# Shaping a minibinder for a Streptomyces ESAT-6-like protein

The target, an ESAT-6-like protein from Streptomyces: MPTSGYSYSTDDVRNGASILLSNHAAFLDEINSLENQVLQSTSGWQGASGDAFRLTIQNIRKHLDETARGIEMTSQHLSALADDVEEEDSATAGRFQQLG

The starting minibinder, 94 residues long: MSDKELKKIAKKLRRILIRQFFQKILQKKQLAKFRGTPFEEVKEEEKEDVDRFERKVEKYFKTNIEKDGQDNEFLKRFYENLKEIIKEKREMVE

Backbone model:
Amino acid sequence: MPTSGYSYSTDDVRNGASILLSNHAAFLDEINSLENQVLQSTSGWQGASGDAFRLTIQNIRKHLDETARGIEMTSQHLSALADDVEEEDSATAGRFQQLG
Amino acid sequence: MSDKELKKIAKKLRRILIRQFFQKILQKKQLAKFRGTPFEEVKEEEKEDVDRFERKVEKYFKTNIEKDGQDNEFLKRFYENLKEIIKEKREMVE
């Protein structure tokens, strides 16, 4: 267990990123379910008002997709930070192997 | 489309928007903790995001309801549900 005086662990960072990615997939499922429900519920609703409702849902869907991509990117940043810490630990271990 | 169907759609939409927003805030809090930046910066960023979402929603409804000039009681009720969701998001970052 490497400890260099800083109190957080790469396992905690990776676990947080994994939870975020799992929640992201669940949100995508819920978004798809919502859009399918809208299509079913409005199939007989024709005209400008029905088109406006469906288009509003599509625009909200785009907002949700943008937020989901942002969450995904932040999860990648967290994983990259964990990777950087682990690379520093491995480099330190390699230098000690040269001594033995 | 019935009032019951509208309420189901609005309820599901509220759940998705609020949970996703809450997760985004938690994620940014974790990143800020790791970088040593204050959580208040996260709150200010998310207040601005809520304001942007509200502006998009208002622009869309003004474009589609006011231009049509027709009685769109259903769209008005749906818009009121969205305003309640926006109020709830705003309370989370206050």

The site runs along the target's helices, where nonpolar residues such as F27, L34, F53, I60 and L64 lie among polar ones such as E30 and H63. Three binder helices face it. All structures and outcomes here are computed, and none comes from measurement.

Each trial mutates the parent, the best binder so far. Mutations carry forward only when their variant becomes the parent.

## Trial 1

Binder K8, in helix 1, grazes target Q37. What does K to R at position 8 do?

Predicted binding is essentially unchanged, and the parent stays. Arginine keeps the charge and the glancing contact, so the interface probably sees little difference.

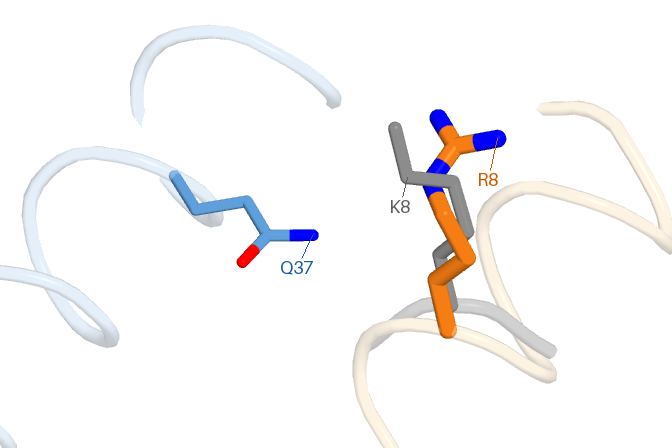
K to R at position 8 near target Q37, with the old side chain gray, the new orange and the target blue. Throughout, dashed lines are the polar contacts of just the one model drawn; the text goes by what most predictions agree on, which may be fewer bonds.

## Trial 2

Binder Q27, in helix 1, touches target L20, I71 and T74, hydrogen-bonding to S75 and the I71 backbone. Binder D68, in helix 2, skims target A48 and S49. What follows from Q to F at position 27 with D to A at position 68?

The pair is computed to be about neutral and is not kept. F27 meets target L20, T74 and L78, while A68 meets target S49. New packing may offset the lost hydrogen bonds.

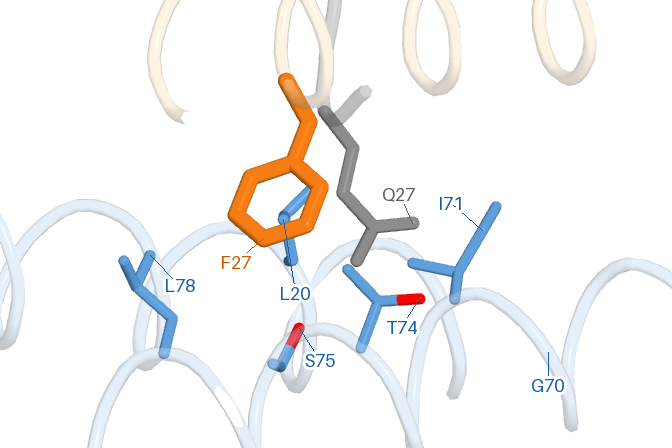
Q to F at position 27, with target L20, T74, S75 and L78.

## Trial 3

Binder I9, in helix 1, rests against target Q37 and V38. Does I to L at position 9 matter?

Predicted binding is far weaker. Leucine keeps both partners, but binder L13 and L17 lose target L34 and I60, respectively. Its different branching may shift the helix.

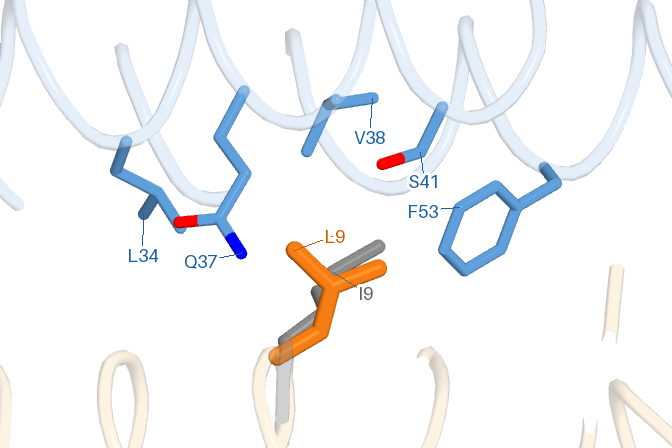
I to L at position 9, with target Q37 and V38.

## Trial 4

Binder Q20, in helix 1, contacts target F27, L64 and T67 and hydrogen-bonds to the L64 backbone. Binder F53, in helix 2, touches target H63. How does Q to I at position 20 fare with F to L at position 53?

The predicted effect is strongly negative. No reliable complex emerges, so the lost amide, the lost ring or both could be responsible.

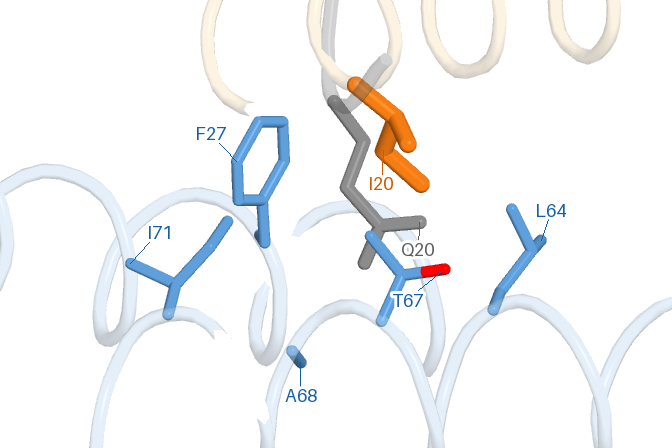
Q to I at position 20, with target F27, L64 and T67.

## Trial 5

In helix 2, binder Y60 lies against target L55, and binder D68 brushes target A48 and S49. What comes of Y to W at position 60 with D to N at position 68?

Predicted binding is stronger, and this becomes the parent. W60 reaches target N59 and I60, while N68 settles against target A48. The larger ring may cover more nonpolar surface, though neither mutation is tested alone.

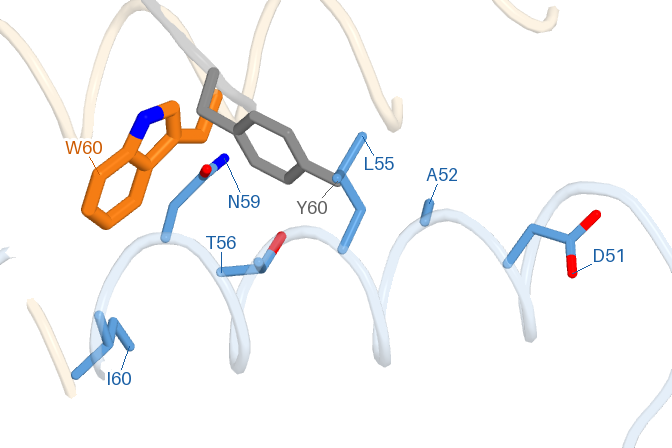
Y to W at position 60, with target L55, N59 and I60.

## Trial 6

Binder L26, in helix 1, has no consistent target partner. What happens with L to W at position 26?

The mutation is computed to be favorable and is kept. W26 touches target G16 and L20, suggesting that its broad indole ring spans a gap that leucine cannot.

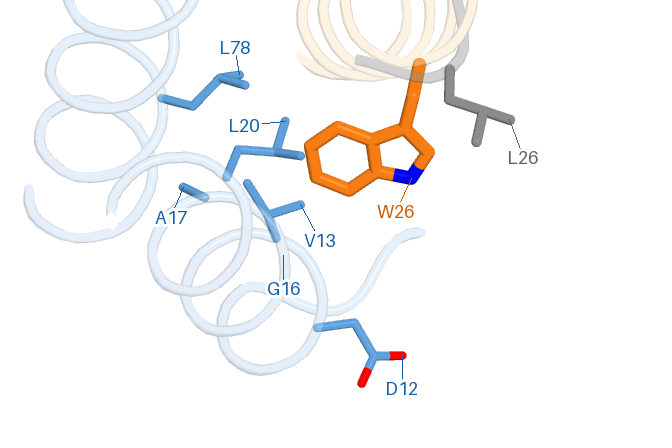
L to W at position 26, with target G16 and L20.

## Trial 7

In helix 1, binder K33 contacts target Y6 and Y8, and binder R35 grazes target H77. What about K to A at position 33 with R to K at position 35?

Predicted binding is weaker. Neither new residue holds a steady target contact. Alanine may be too short for the tyrosines, but the two effects cannot be separated.

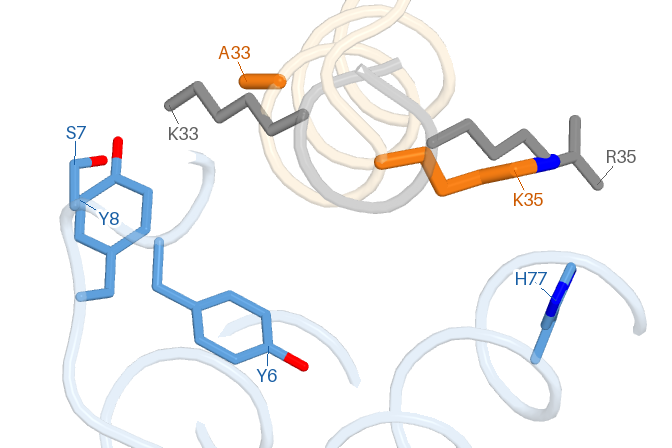
K to A at position 33 and R to K at position 35, with target Y6, Y8 and H77.

## Trial 8

Binder R19, in helix 1, leans on target F27 and forms a salt bridge with target E30. How does R to K at position 19 compare?

The predicted effect is negative. K19 keeps the F27 contact but loses the bridge. Charge alone seems insufficient, with arginine's reach and forked tip probably suiting the carboxylate better.

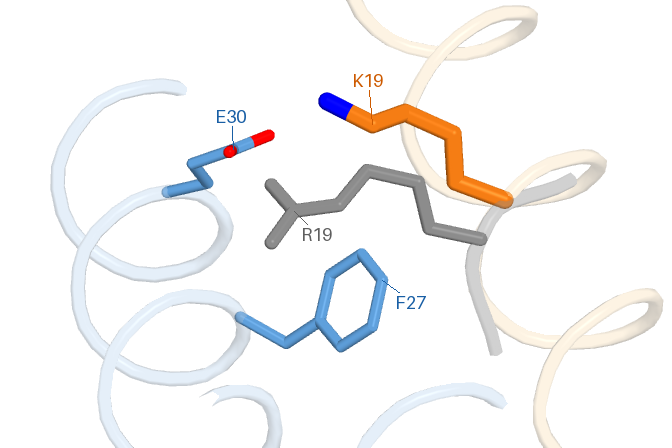
R to K at position 19, with target F27 and E30.

## Trial 9

Binder M1, in the opening loop, touches target S41, W45 and F53. Binder Q30, in helix 1, touches target L78. What results from M to S at position 1 with Q to H at position 30?

The pair is computed to be unfavorable. S1 only skims target S41, and H30 only skims target Y8. Lost nonpolar packing at either site could explain this.

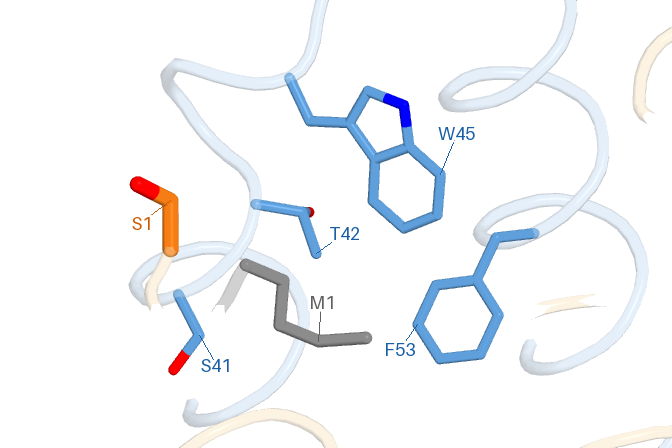
M to S at position 1, with target S41, W45 and F53.

## Trial 10

Binder Q20 hydrogen-bonds to the backbone of target L64, and binder Q27 to target S75 and the I71 backbone. What does Q to L at both positions 20 and 27 bring?

Predicted binding is much weaker. Both leucines touch target I71 and nearby residues, but their side chains cannot hydrogen-bond. Since trial 2 tolerates losing the bonds at position 27, position 20 is the likelier cause.

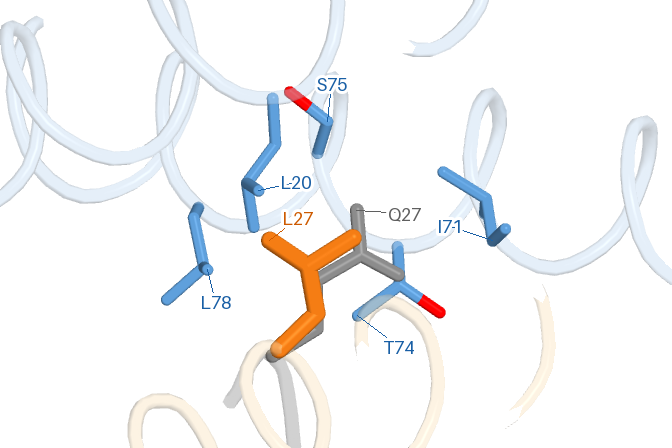
Q to L at position 27, with target L20, I71 and S75.

## Trial 11

Binder F34, in helix 1, nestles among target Y8, V13, L78, L81, A82 and V85. Binder F78, in helix 3, meets target F53, I57 and I60. How does F to H at position 34 fare with F to Y at position 78?

Together they are computed to be highly unfavorable. H34 hydrogen-bonds to target Y8 and Y78 to target T56, but both shed nonpolar contacts. The new bonds apparently cannot repay that loss.

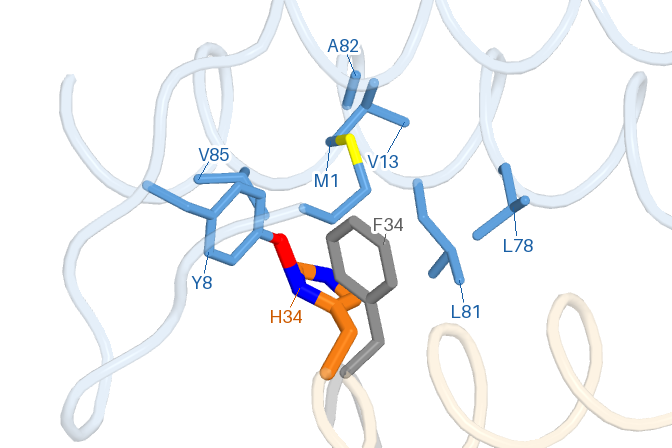
F to H at position 34, with target Y8, V13 and L81.

## Trial 12

Binder E5, in helix 1, touches target S41, and binder F53 touches target H63. What follows from E to Q at position 5 with F to R at position 53?

The predicted effect is sharply negative, and the binder cannot be placed with confidence. Trial 4 also removes binder F53 and ends this way, hinting that the ring matters, though neither trial isolates it.

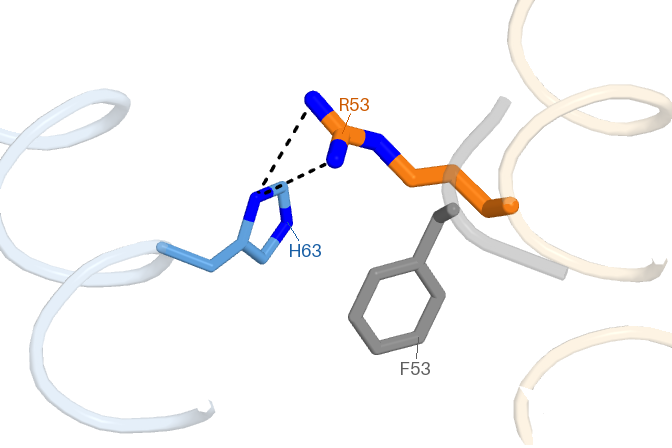
F to R at position 53, with target H63.

## Trial 13

Binder K33 contacts target Y6 and Y8, while binder L82, in helix 3, just reaches target I60. What happens with K to R at position 33 and L to F at position 82?

The predicted effect is positive, and both mutations join the parent. F82 sits against target I60, R33 merely brushes target S9, and binder W26 gains target V13 and L78. Fuller packing may explain the gain, which could stem from either mutation.

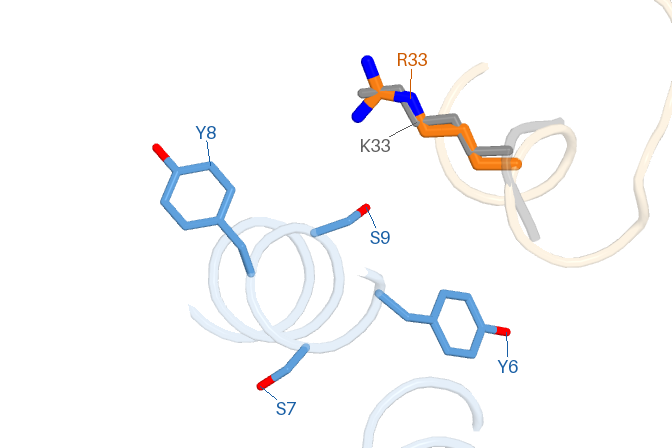
K to R at position 33, with target Y6, Y8 and S9.

## Trial 14

Binder R33 lightly touches target S9. What does R to D at position 33 change?

Predicted binding becomes far weaker. D33 grazes target Y8, and packing is lost at target V13, L64 and I71. The faint local contacts explain little, though repulsion from target D12 is conceivable.

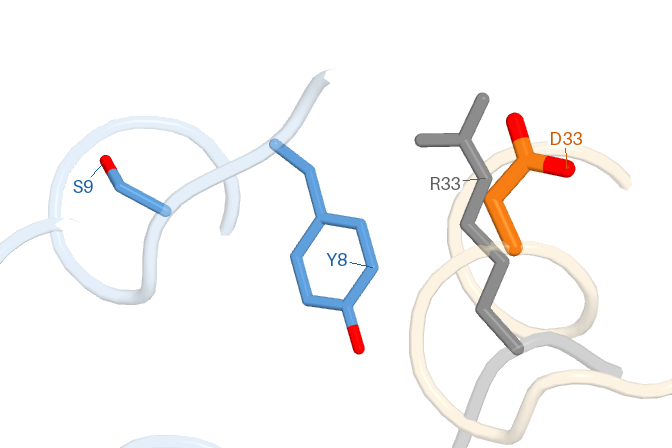
R to D at position 33, with target Y8 and S9.

## Trial 15

Binder L13, in helix 1, sits among target L34, I60 and L64. Binder F61, in helix 2, meets target T56. What comes of L to E at position 13 with F to Y at position 61?

This is computed to be very unfavorable, with no dependable bound arrangement. Burying a charge among nonpolar residues is the likely cost, although the tyrosine may contribute.

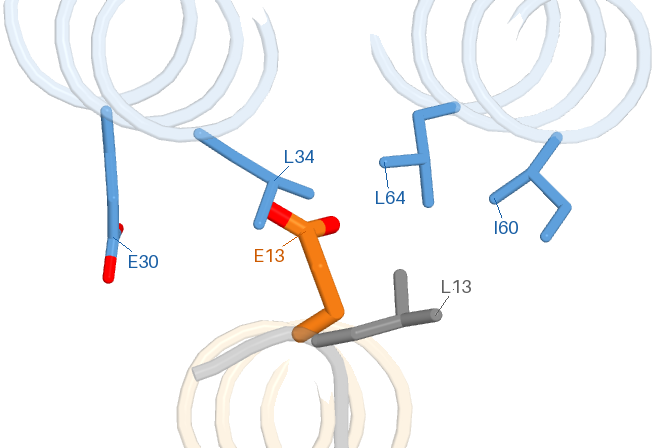
L to E at position 13, overlaid on the parent's pose, with target L34, I60 and L64.

## Trial 16

Binder E5 rests against target S41. How does E to H at position 5 turn out?

The predicted effect is large and negative. Histidine still touches S41 while contacts elsewhere reshuffle, leaving no clear explanation.

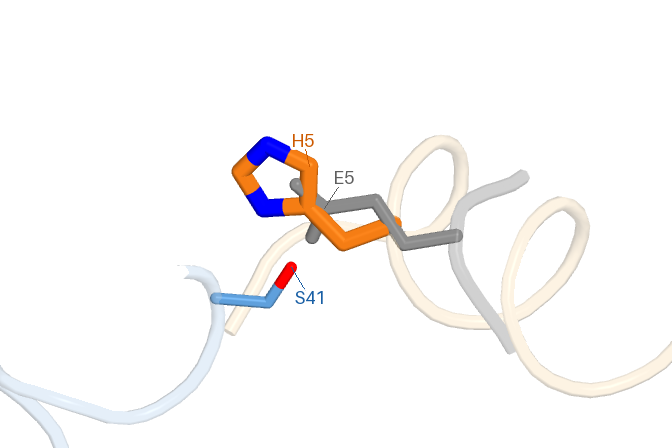
E to H at position 5, with target S41.

## Trial 17

Binder K56, in helix 2, hydrogen-bonds to target H63. What results from K to I at position 56?

Predicted binding is much weaker. I56 finds no steady target partner, probably because it lacks lysine's reach and hydrogen-bonding tip.

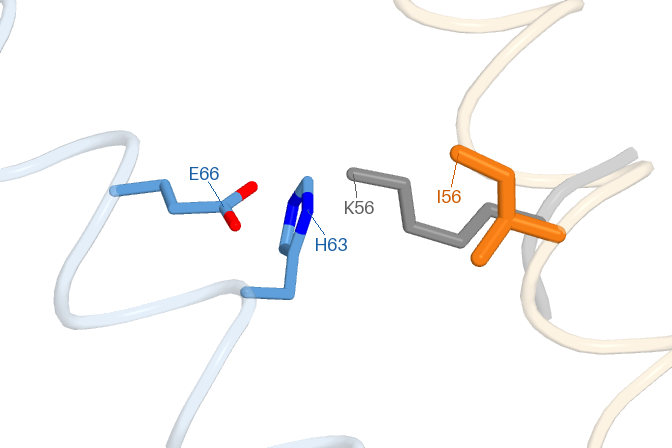
K to I at position 56, with target H63 and E66.

## What this target wants

The best design comes from trial 13 and carries W26, R33, W60, N68 and F82. Its predicted binding is far stronger than the starting design's, with a confidently modelled interface.

Its sequence: MSDKELKKIAKKLRRILIRQFFQKIWQKKQLARFRGTPFEEVKEEEKEDVDRFERKVEKWFKTNIEKNGQDNEFLKRFYENFKEIIKEKREMVE

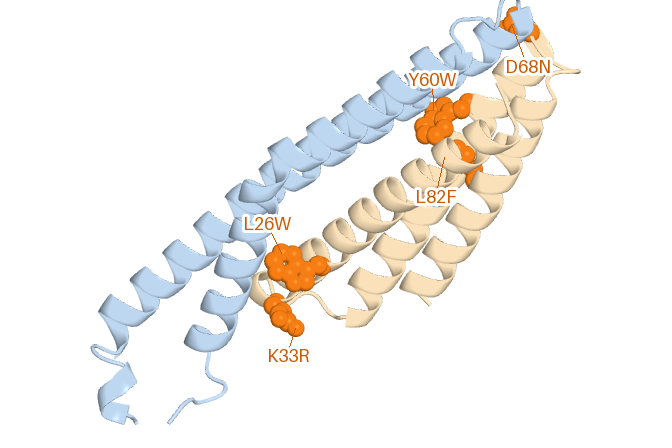
The final complex, with the target pale blue, the binder pale orange and side chains that differ from the start as orange spheres.

The predictions favor large nonpolar side chains at the target's nonpolar patches: binder W26 and F34 near target V13 and L78, and binder L13, W60, F78 and F82 around target I60. Of these, only W26 is tested alone. Shape also counts, with isoleucine preferred over leucine at binder position 9.

Among polar contacts, they favor binder R19 at target E30, binder K56 at target H63 and probably binder Q20 at the target's L64 backbone. They also support keeping binder E5, a long basic residue at position 33 and, less certainly, binder M1 and F53.

The changes to avoid, by these predictions, are acidic residues at binder position 33 and probably 13, more polar rings at 34 and 78 together, and aliphatic replacements at 56 and probably 20.